Side-chain changes in an antibody against Arabidopsis CPL3

The target was RNA polymerase II C-terminal domain phosphatase-like 3 (CPL3) from Arabidopsis thaliana, or possibly one domain of it. Its site combined strands bearing aromatic residues with neighboring helices and loops rich in charge.

Target sequence: FASQKLSLVLDIDHTLLNSAKFNEVESRHEEILRKKEEQDREKPYRHLFRFLHMGMWTKLRPGIWNFLEKASKLYELHLYTMGNKLYATEMAKLLDPKGVLFNGRVISKGDDGDPLDGDERVPKSKDLEGVMGMESSVVIIDDSVRVWPQHKMNLIAVERYLYFPCSRRQFGLLGPSLLEL

Starting antibody Fv: VH: EVQLVQSGAEVKKPGESLKISCKGSGYSFTDYYLGWVRQMPGKGLDWIGLIYPGDSDTRYSPSFQGQVTMSVDKSITTAYLQWNSLKASDTAMYYCARSYEWQNDYTFDYWGQGTLVTVSS VL: DIQMTQSPSSLSASVGDRVTITCRASQSISKYLNWYQQKPEKAPKSLIYAASSLQSGVPSRFSGSGSGTDFTLTISSLQPEDFATYYCQQYDSYPITFGQGTKLEIK

Backbone model:
């Protein structure tokens, strides 16, 4: 008889981490980020990363390493992003450095259609297409309820993780970001 | 088991075209950037550019922009470096190298054996 | 573009010597620096990444240090197989740039 693990679908952006492109980060904040990244390297588990090829900073949500360890014992983990395959691959490597959590269960929707910059072909919603297993046995963690119109009963909504000032502006929020505190 | 195997040495005349190849094996070819590096005889290393085989996204050094073309054929896990019209100053060893960026620690971790290109009249 | 300047351009040393090679960036690159070793007629080999982290399989006599603009590669006790040319390379920003190289010769 096969294992009875439920599937857990994890949104990446604003759920597990927050990323900001280099051109969205002011010079004074980049100086702070470089110092924090150097200090973060000395910690047992890193949370701040700079990616030259993707041209972005990525900050992991506090507690993510412990969460992933515990969740992997209870669930078959899936990553889900509206980003492209490069982004999805790099975030999967980042979150799973030993390659034992996701085992290729990474869904990227940014490549499913034609170029989508403001285009009608940008997927407006997420669904469980490409997630193996029965839909009734899937749990979803995402910061956005509205993107799951067909699976709201499966969804655990979490508070949006906004580390960078540009991310707060993206959602129209006032006051300092976590980087600024 | 990661290997980058480059095409053989080339002897050409100025004005001729050339396309050299770099075949990757032992890894997921579309998941890593591939870089090209030039080394002129007796000189150091010059970065030519990077190509991402997954979508053919390219980034050229300003010194090489418009001078060469990088491309890939991902169905045969092969990258190419191409000239439309060679110059004597293109005489050099050309390396392909896998770019590995893991947890923001970037390096060229595996290199091809090099392709010597000689351009002389 | 970030210029990487190595010193010295060449040096002669004996087996067993402690050798230091320096690399200076024209602007701060934090710790985003690699070191490579290249033997004659061979492709370069990665030695050190992130200024100070040893690549897998590299002997512990190699070490790197520095942050910002000034970086050092040290070989604590030179071995016969260490005679090569050494290059630093920054990965702070495009274009990727290498130092001009330091040739290490047997005395």
């Amino acid at each position: 008889f096969a294992s009875q693990k439920l599937s857990l679908v994890l949104d990446i952006d604003h759920t597990l981490l927050n990323s900001a492109k280099f051109n969205e980060v002011e010079s004074r904040h980049e100086e702070i980020l470089r110092k924090k990244e150097e200090q973060d390297r000395e910690k047992p588990y890193r949370h701040l990363f700079r990616f030259l090829h993707m041209g972005m900073w990525t900050k992991l949500r506090p507690g993510i390493w412990n969460f992933l360890e515990k969740a992997s014992k209870l669930y078959e983990l899936h990553l889900y992003t509206m980003g492209n395959k490069l982004y999805a691959t790099e975030m999967a490597k980042l979150l799973d450095p030993k390659g034992v959590l996701f085992n290729g269960r990474v869904i990227s929707k940014g490549d499913d259609g034609d170029p989508l910059d403001g285009d009608e072909r940008v997927p407006k919603s997420k669904d469980l297409e490409g997630v193996m297993g029965m839909e009734s046995s899937v749990v979803i963690i995402d910061d956005s309820v509205r993107v799951w119109p067909q699976h709201k009963m499966n969804l655990i909504a979490v508070e949006r993780y906004l580390y960078f000032p540009c991310s707060r502006r993206q959602f129209g929020l006032l006051g300092p970001s976590l980087l600024e505190l | 088991e990661v290997q980058l195997v480059q095409s053989g040495a080339e002897v050409k005349k100025p004005g001729e075209s050339l396309k050299i190849s770099c075949k990757g094996s032992g890894y997921s070819f579309t998941d890593y950037y591939l870089g090209w590096v030039r080394q002129m005889p007796g000189k150091g290393l010059d970065w030519i550019g990077l190509i991402y085989p997954g979508d053919s996204d390219t980034r050229y050094s300003p010194s090489f922009q418009g001078q060469v073309t990088m491309s890939v054929d991902k169905s045969i896990t092969t990258a190419y470096l191409q000239w439309n019209s060679l110059k004597a100053s293109d005489t050099a060893m050309y390396y392909c190298a896998r770019s590995y960026e893991w947890q923001n620690d970037y390096t060229f971790d595996y290199w091809g054996q090099g392709t010597l290109v000689t351009v002389s009249s | 573009d970030i210029q990487m300047t190595q010193s010295p351009s060449s040096l002669s040393a004996s087996v067993g010597d402690r050798v230091t090679i320096t690399c200076r960036a024209s602007q701060s690159i934090s710790k985003y620096l690699n070191w490579y070793q290249q033997k004659p007629e061979k492709a370069p080999k990665s030695l050190i990444y992130a200024a100070s982290s040893l690549q897998s399989g590299v002997p512990s006599r190699f070490s790197g240090s520095g942050s910002g603009t000034d970086f050092t590669l040290t070989i604590s006790s030179l071995q016969p197989e260490d005679f090569a040319t050494y290059y630093c390379q920054q990965y702070d920003s495009y274009p990727i740039t290498f130092g001009q190289g330091t040739k290490l010769e047997i005395k």

Target Phe49, Phe51, Leu52 and His53 offered packing surfaces, while Arg34, Glu37, Glu38, Arg41, Arg46, Arg50 and Lys93 offered charged partners. Numbering is sequential along each chain shown. Each step was compared with the baseline, the best design up to that point. All structures and binding outcomes here were computed rather than measured.

The first step, light-chain Ser30Trp, replaced a CDR-L1 serine that hydrogen-bonded to target Arg34. Predicted affinity decreased sharply, and the serine stayed. The variant could not be placed reliably, so its contacts were unknown, though a bulky indole may have fitted poorly against this charged helix.

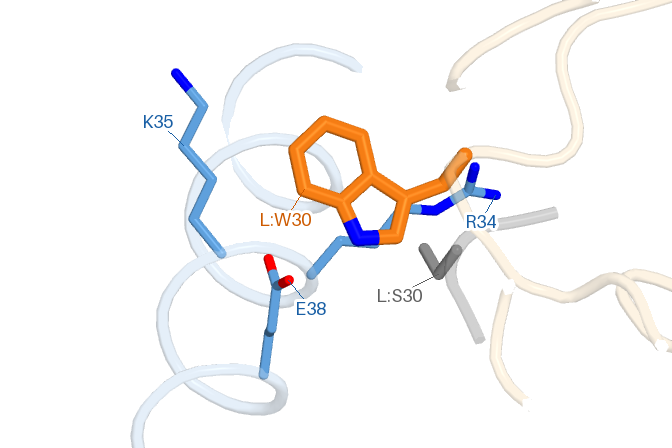
Light-chain Ser30Trp is shown with the old side chain gray, the new one orange, and target Arg34, Lys35 and Glu38 blue. Only one of the repeated predictions is pictured each time, with dashes for its possible hydrogen bonds; the discussion ignores those that don't recur across predictions.

Heavy-chain Leu50Ser changed a CDR-H2 leucine that only grazed target His53. Binding was predicted to stay about the same, and the baseline stood. Serine made no lasting target contact, although heavy-chain Tyr100 and Glu101 picked up contacts elsewhere. The leucine had probably contributed little that could be lost.

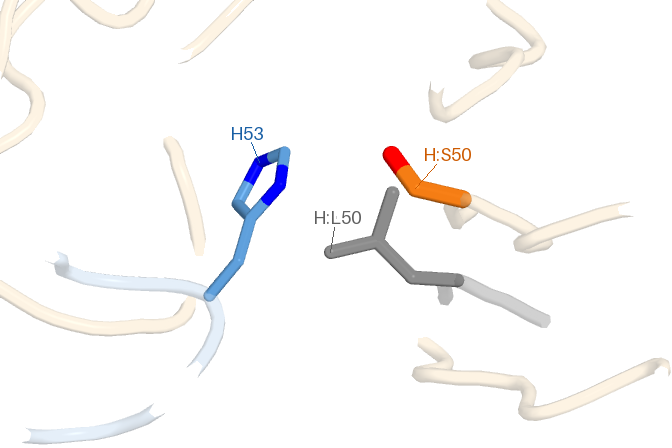
Heavy-chain Leu50Ser is shown with target His53.

Heavy-chain Leu50Ile exchanged the same leucine, with its marginal touch on target His53, for an isomer. This mutation was predicted to improve binding and entered the baseline. Isoleucine packed against target His53, perhaps because branching nearer the backbone put its hydrocarbon within reach of the ring. Elsewhere, heavy-chain Asn104 gained a hydrogen bond to the target Arg50 backbone, while the heavy-chain Gln103 backbone lost one to target Arg46.

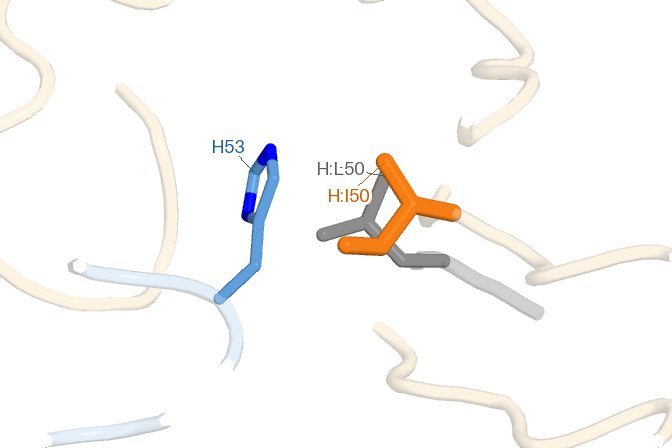
Heavy-chain Leu50Ile is shown with target His53.

In CDR-H3, heavy-chain Asn104His replaced a residue that lay against target Phe49, Arg50 and Phe51 and hydrogen-bonded to Arg46 and the Arg50 backbone. It was expected to reduce affinity and was dropped. Histidine touched target Phe49, Phe51 and Leu94 without those hydrogen bonds. Its ring may have been too large for the loop to settle comfortably against the strand.

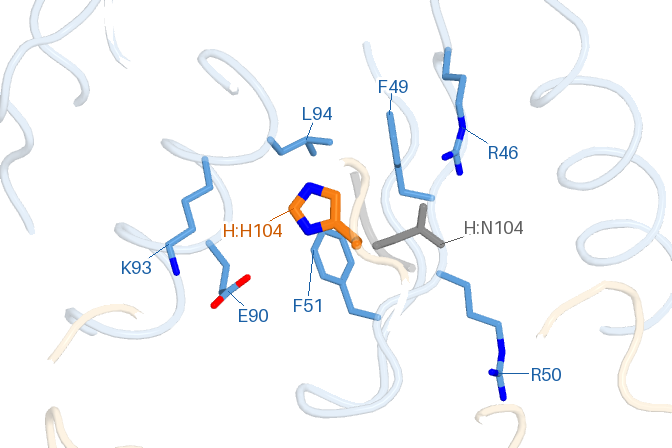
Heavy-chain Asn104His is shown with target Arg46, Phe49, Arg50, Phe51 and Leu94.

Heavy-chain Asp105Trp removed a CDR-H3 aspartate that formed salt bridges with target Arg41 and Arg46. The change was predicted to impair binding severely, so the aspartate remained. No dependable model of the complex emerged. The likely cost was trading a carboxylate suited to arginines for a large neutral ring, although charge and size were not tested separately.

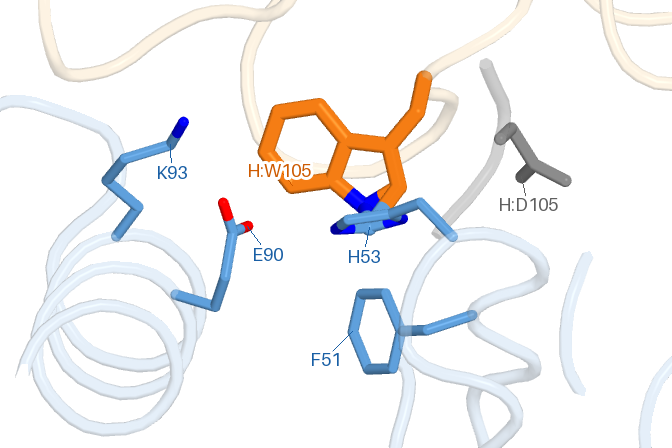
Heavy-chain Asp105Trp is shown with target Phe51, His53, Glu90 and Lys93, the old binder overlaid on the new pose.

Heavy-chain Ser99Glu lengthened a CDR-H3 side chain that scarcely reached target His53 in the baseline. Predicted affinity increased greatly, and the mutation was carried forward. Glutamate both packed against that histidine and hydrogen-bonded to it, while heavy-chain Glu101 gained a salt bridge with target Lys93. The extra reach probably let the carboxylate, a good hydrogen-bond acceptor, engage the imidazole ring.

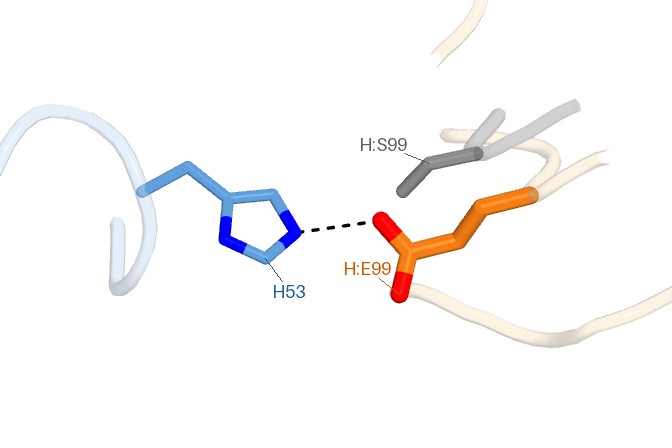
Heavy-chain Ser99Glu is shown with target His53.

Heavy-chain Asn104Trp returned to the asparagine, which now hydrogen-bonded to target Glu37 as well as Arg46 and the Arg50 backbone. This step was predicted to diminish binding and was set aside. Tryptophan spread across target Phe49, Arg50, Phe51, Met56, Thr58, Glu90, Met91 and Leu94, and hydrogen-bonded to Glu90. However, heavy-chain Glu101 lost its salt bridge, and heavy-chain Gln103 its hydrogen bond to target Arg46. Accommodating the bulk apparently cost more than the added packing returned.

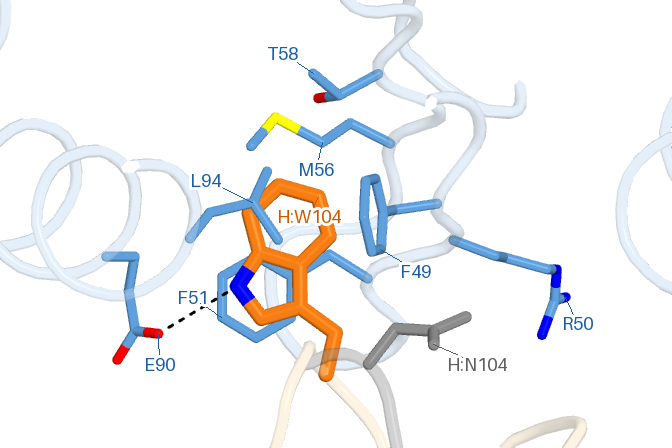
Heavy-chain Asn104Trp is shown with target Phe49, Arg50, Phe51, Met56, Thr58, Glu90 and Leu94.

Heavy-chain Asn104Ser shortened the same side chain, with its hydrogen bonds and strand packing. Predicted affinity was essentially unchanged, leaving the baseline in place. Serine still touched target Phe49 and Phe51 and bonded to the Arg50 backbone, but not to Glu37 or Arg46. Those bonds may have been dispensable, or offset by a salt bridge gained between heavy-chain Asp105 and target Arg46.

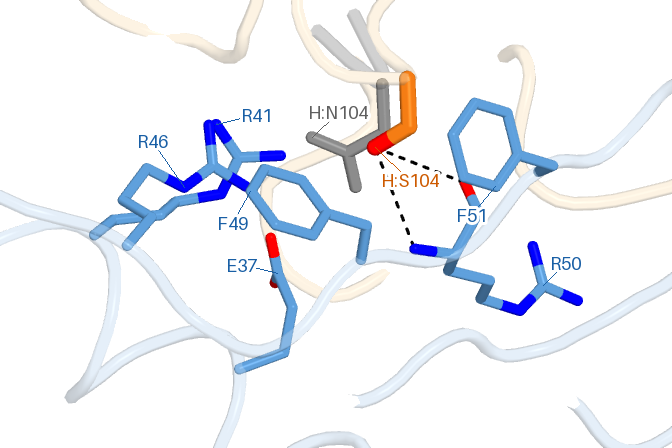
Heavy-chain Asn104Ser is shown with target Glu37, Arg46, Phe49, Arg50 and Phe51.

Light-chain Tyr94Ala removed a CDR-L3 ring that rested on target Leu52 and His53 and hydrogen-bonded to the latter. Little change in binding was predicted, and tyrosine was retained. Alanine merely brushed target Leu52, and heavy-chain Ile50 lost its packing on target His53. Heavy-chain Arg59 gained a hydrogen bond to that histidine's backbone, but the contacts did not fully explain the tolerance.

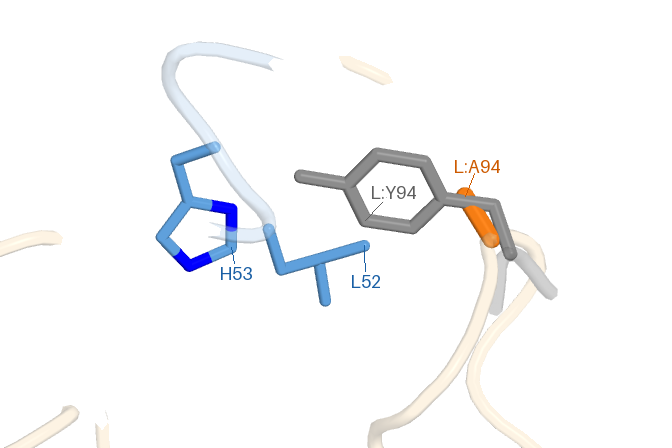
Light-chain Tyr94Ala is shown with target Leu52 and His53.

Heavy-chain Asn104Ile put a branched hydrocarbon in place of the asparagine bonded to target Glu37, Arg46 and Arg50. Predicted affinity decreased, and the baseline held. Isoleucine preserved the packing on target Phe49, Arg50 and Phe51 but made no hydrogen bonds to the target. As with histidine and tryptophan, bulk may have hindered the loop's fit.

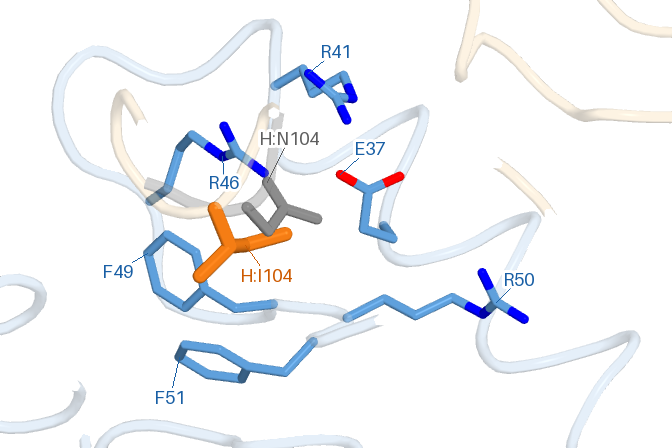
Heavy-chain Asn104Ile is shown with target Glu37, Arg46, Phe49, Arg50 and Phe51.

Light-chain Ile96Leu reshaped a CDR-L3 residue in faint contact with target Leu52. It was expected to leave affinity much as before and was not kept. The new contact was equally faint, suggesting that neither isomer came close enough to matter.

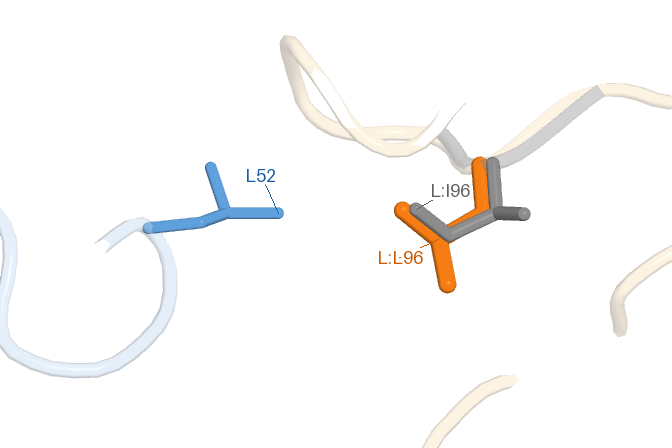
Light-chain Ile96Leu is shown with target Leu52.

Heavy-chain Asn104Gly deleted the side chain that lay along the target strand and bonded to Glu37, Arg46 and Arg50. This was predicted to boost binding slightly, and the variant became the baseline. Glycine only skimmed target Arg50 and Phe51, but heavy-chain Glu101 gained packing on target Phe51 and a backbone hydrogen bond to target Lys93, which heavy-chain Trp102 now also touched. A small, flexible residue plausibly let its neighbors settle closer.

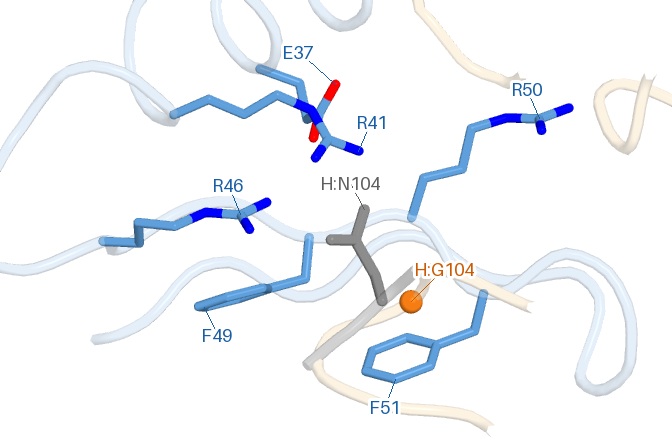
Heavy-chain Asn104Gly is shown with target Glu37, Arg46, Phe49, Arg50 and Phe51.

Light-chain Lys31Tyr replaced a CDR-L1 lysine lying against target Glu38. Predicted affinity hardly moved, so lysine stayed. Tyrosine contacted target Glu38 and Arg41 and hydrogen-bonded to Glu42. Nearby changes may have cancelled these gains: light-chain Ser30 switched its hydrogen bond from target Arg34 to Glu38, and light-chain Tyr32 lost packing on target Glu37.

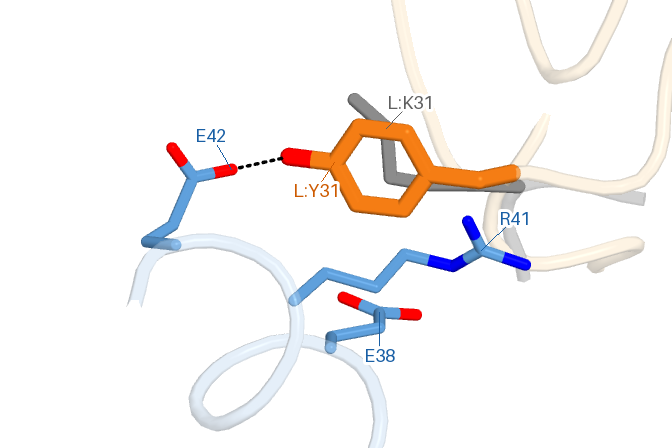
Light-chain Lys31Tyr is shown with target Glu38, Arg41 and Glu42.

Heavy-chain Tyr52Ser removed a CDR-H2 ring that leaned on target Leu86. Binding was predicted to remain similar, and the mutation was not adopted. Serine had no stable target contact, which suggested that the ring's packing had added little.

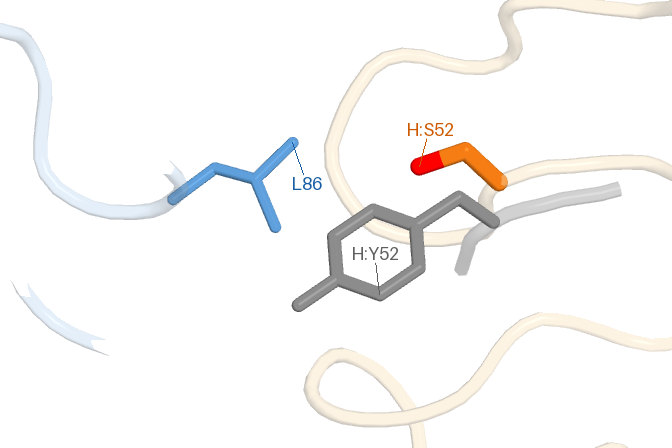
Heavy-chain Tyr52Ser is shown with target Leu86.

The best design overall combined heavy-chain Leu50Ile, Ser99Glu and Asn104Gly, which together were expected to enhance affinity greatly over the start.

Final design: VH: EVQLVQSGAEVKKPGESLKISCKGSGYSFTDYYLGWVRQMPGKGLDWIGIIYPGDSDTRYSPSFQGQVTMSVDKSITTAYLQWNSLKASDTAMYYCAREYEWQGDYTFDYWGQGTLVTVSS VL: DIQMTQSPSSLSASVGDRVTITCRASQSISKYLNWYQQKPEKAPKSLIYAASSLQSGVPSRFSGSGSGTDFTLTISSLQPEDFATYYCQQYDSYPITFGQGTKLEIK

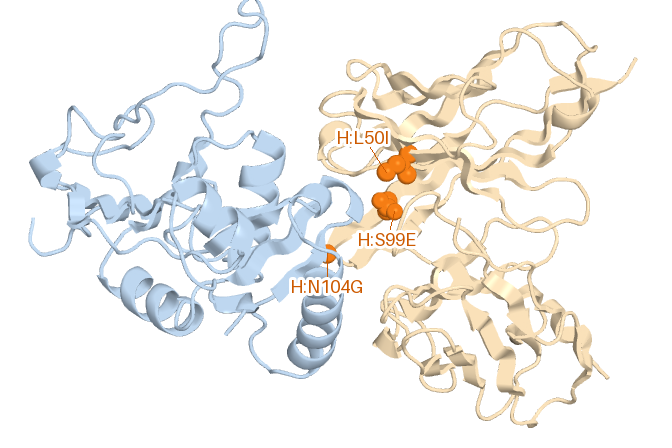
The final complex is shown with the target pale blue, the binder pale orange and the mutated positions as orange spheres.

The predictions favored close engagement of target His53, above all by glutamate at heavy-chain position 99, supported by isoleucine at heavy-chain position 50. They also favored acidic partners for the target's basic residues, with heavy-chain Asp105 facing target Arg41. Heavy-chain Glu101 and light-chain Asp92 likewise paired with target Lys93 and Arg34, and heavy-chain Tyr106 covered target Phe51, Leu52 and His53, though these binder positions were never varied.

Heavy-chain position 104 was best kept small, with glycine slightly ahead, whereas heavy-chain position 52 and light-chain positions 31, 94 and 96 tolerated the mutations tried. The predictions disfavored tryptophan in place of light-chain Ser30 or heavy-chain Asp105, and bulky residues at heavy-chain position 104, even when they touched more of the target.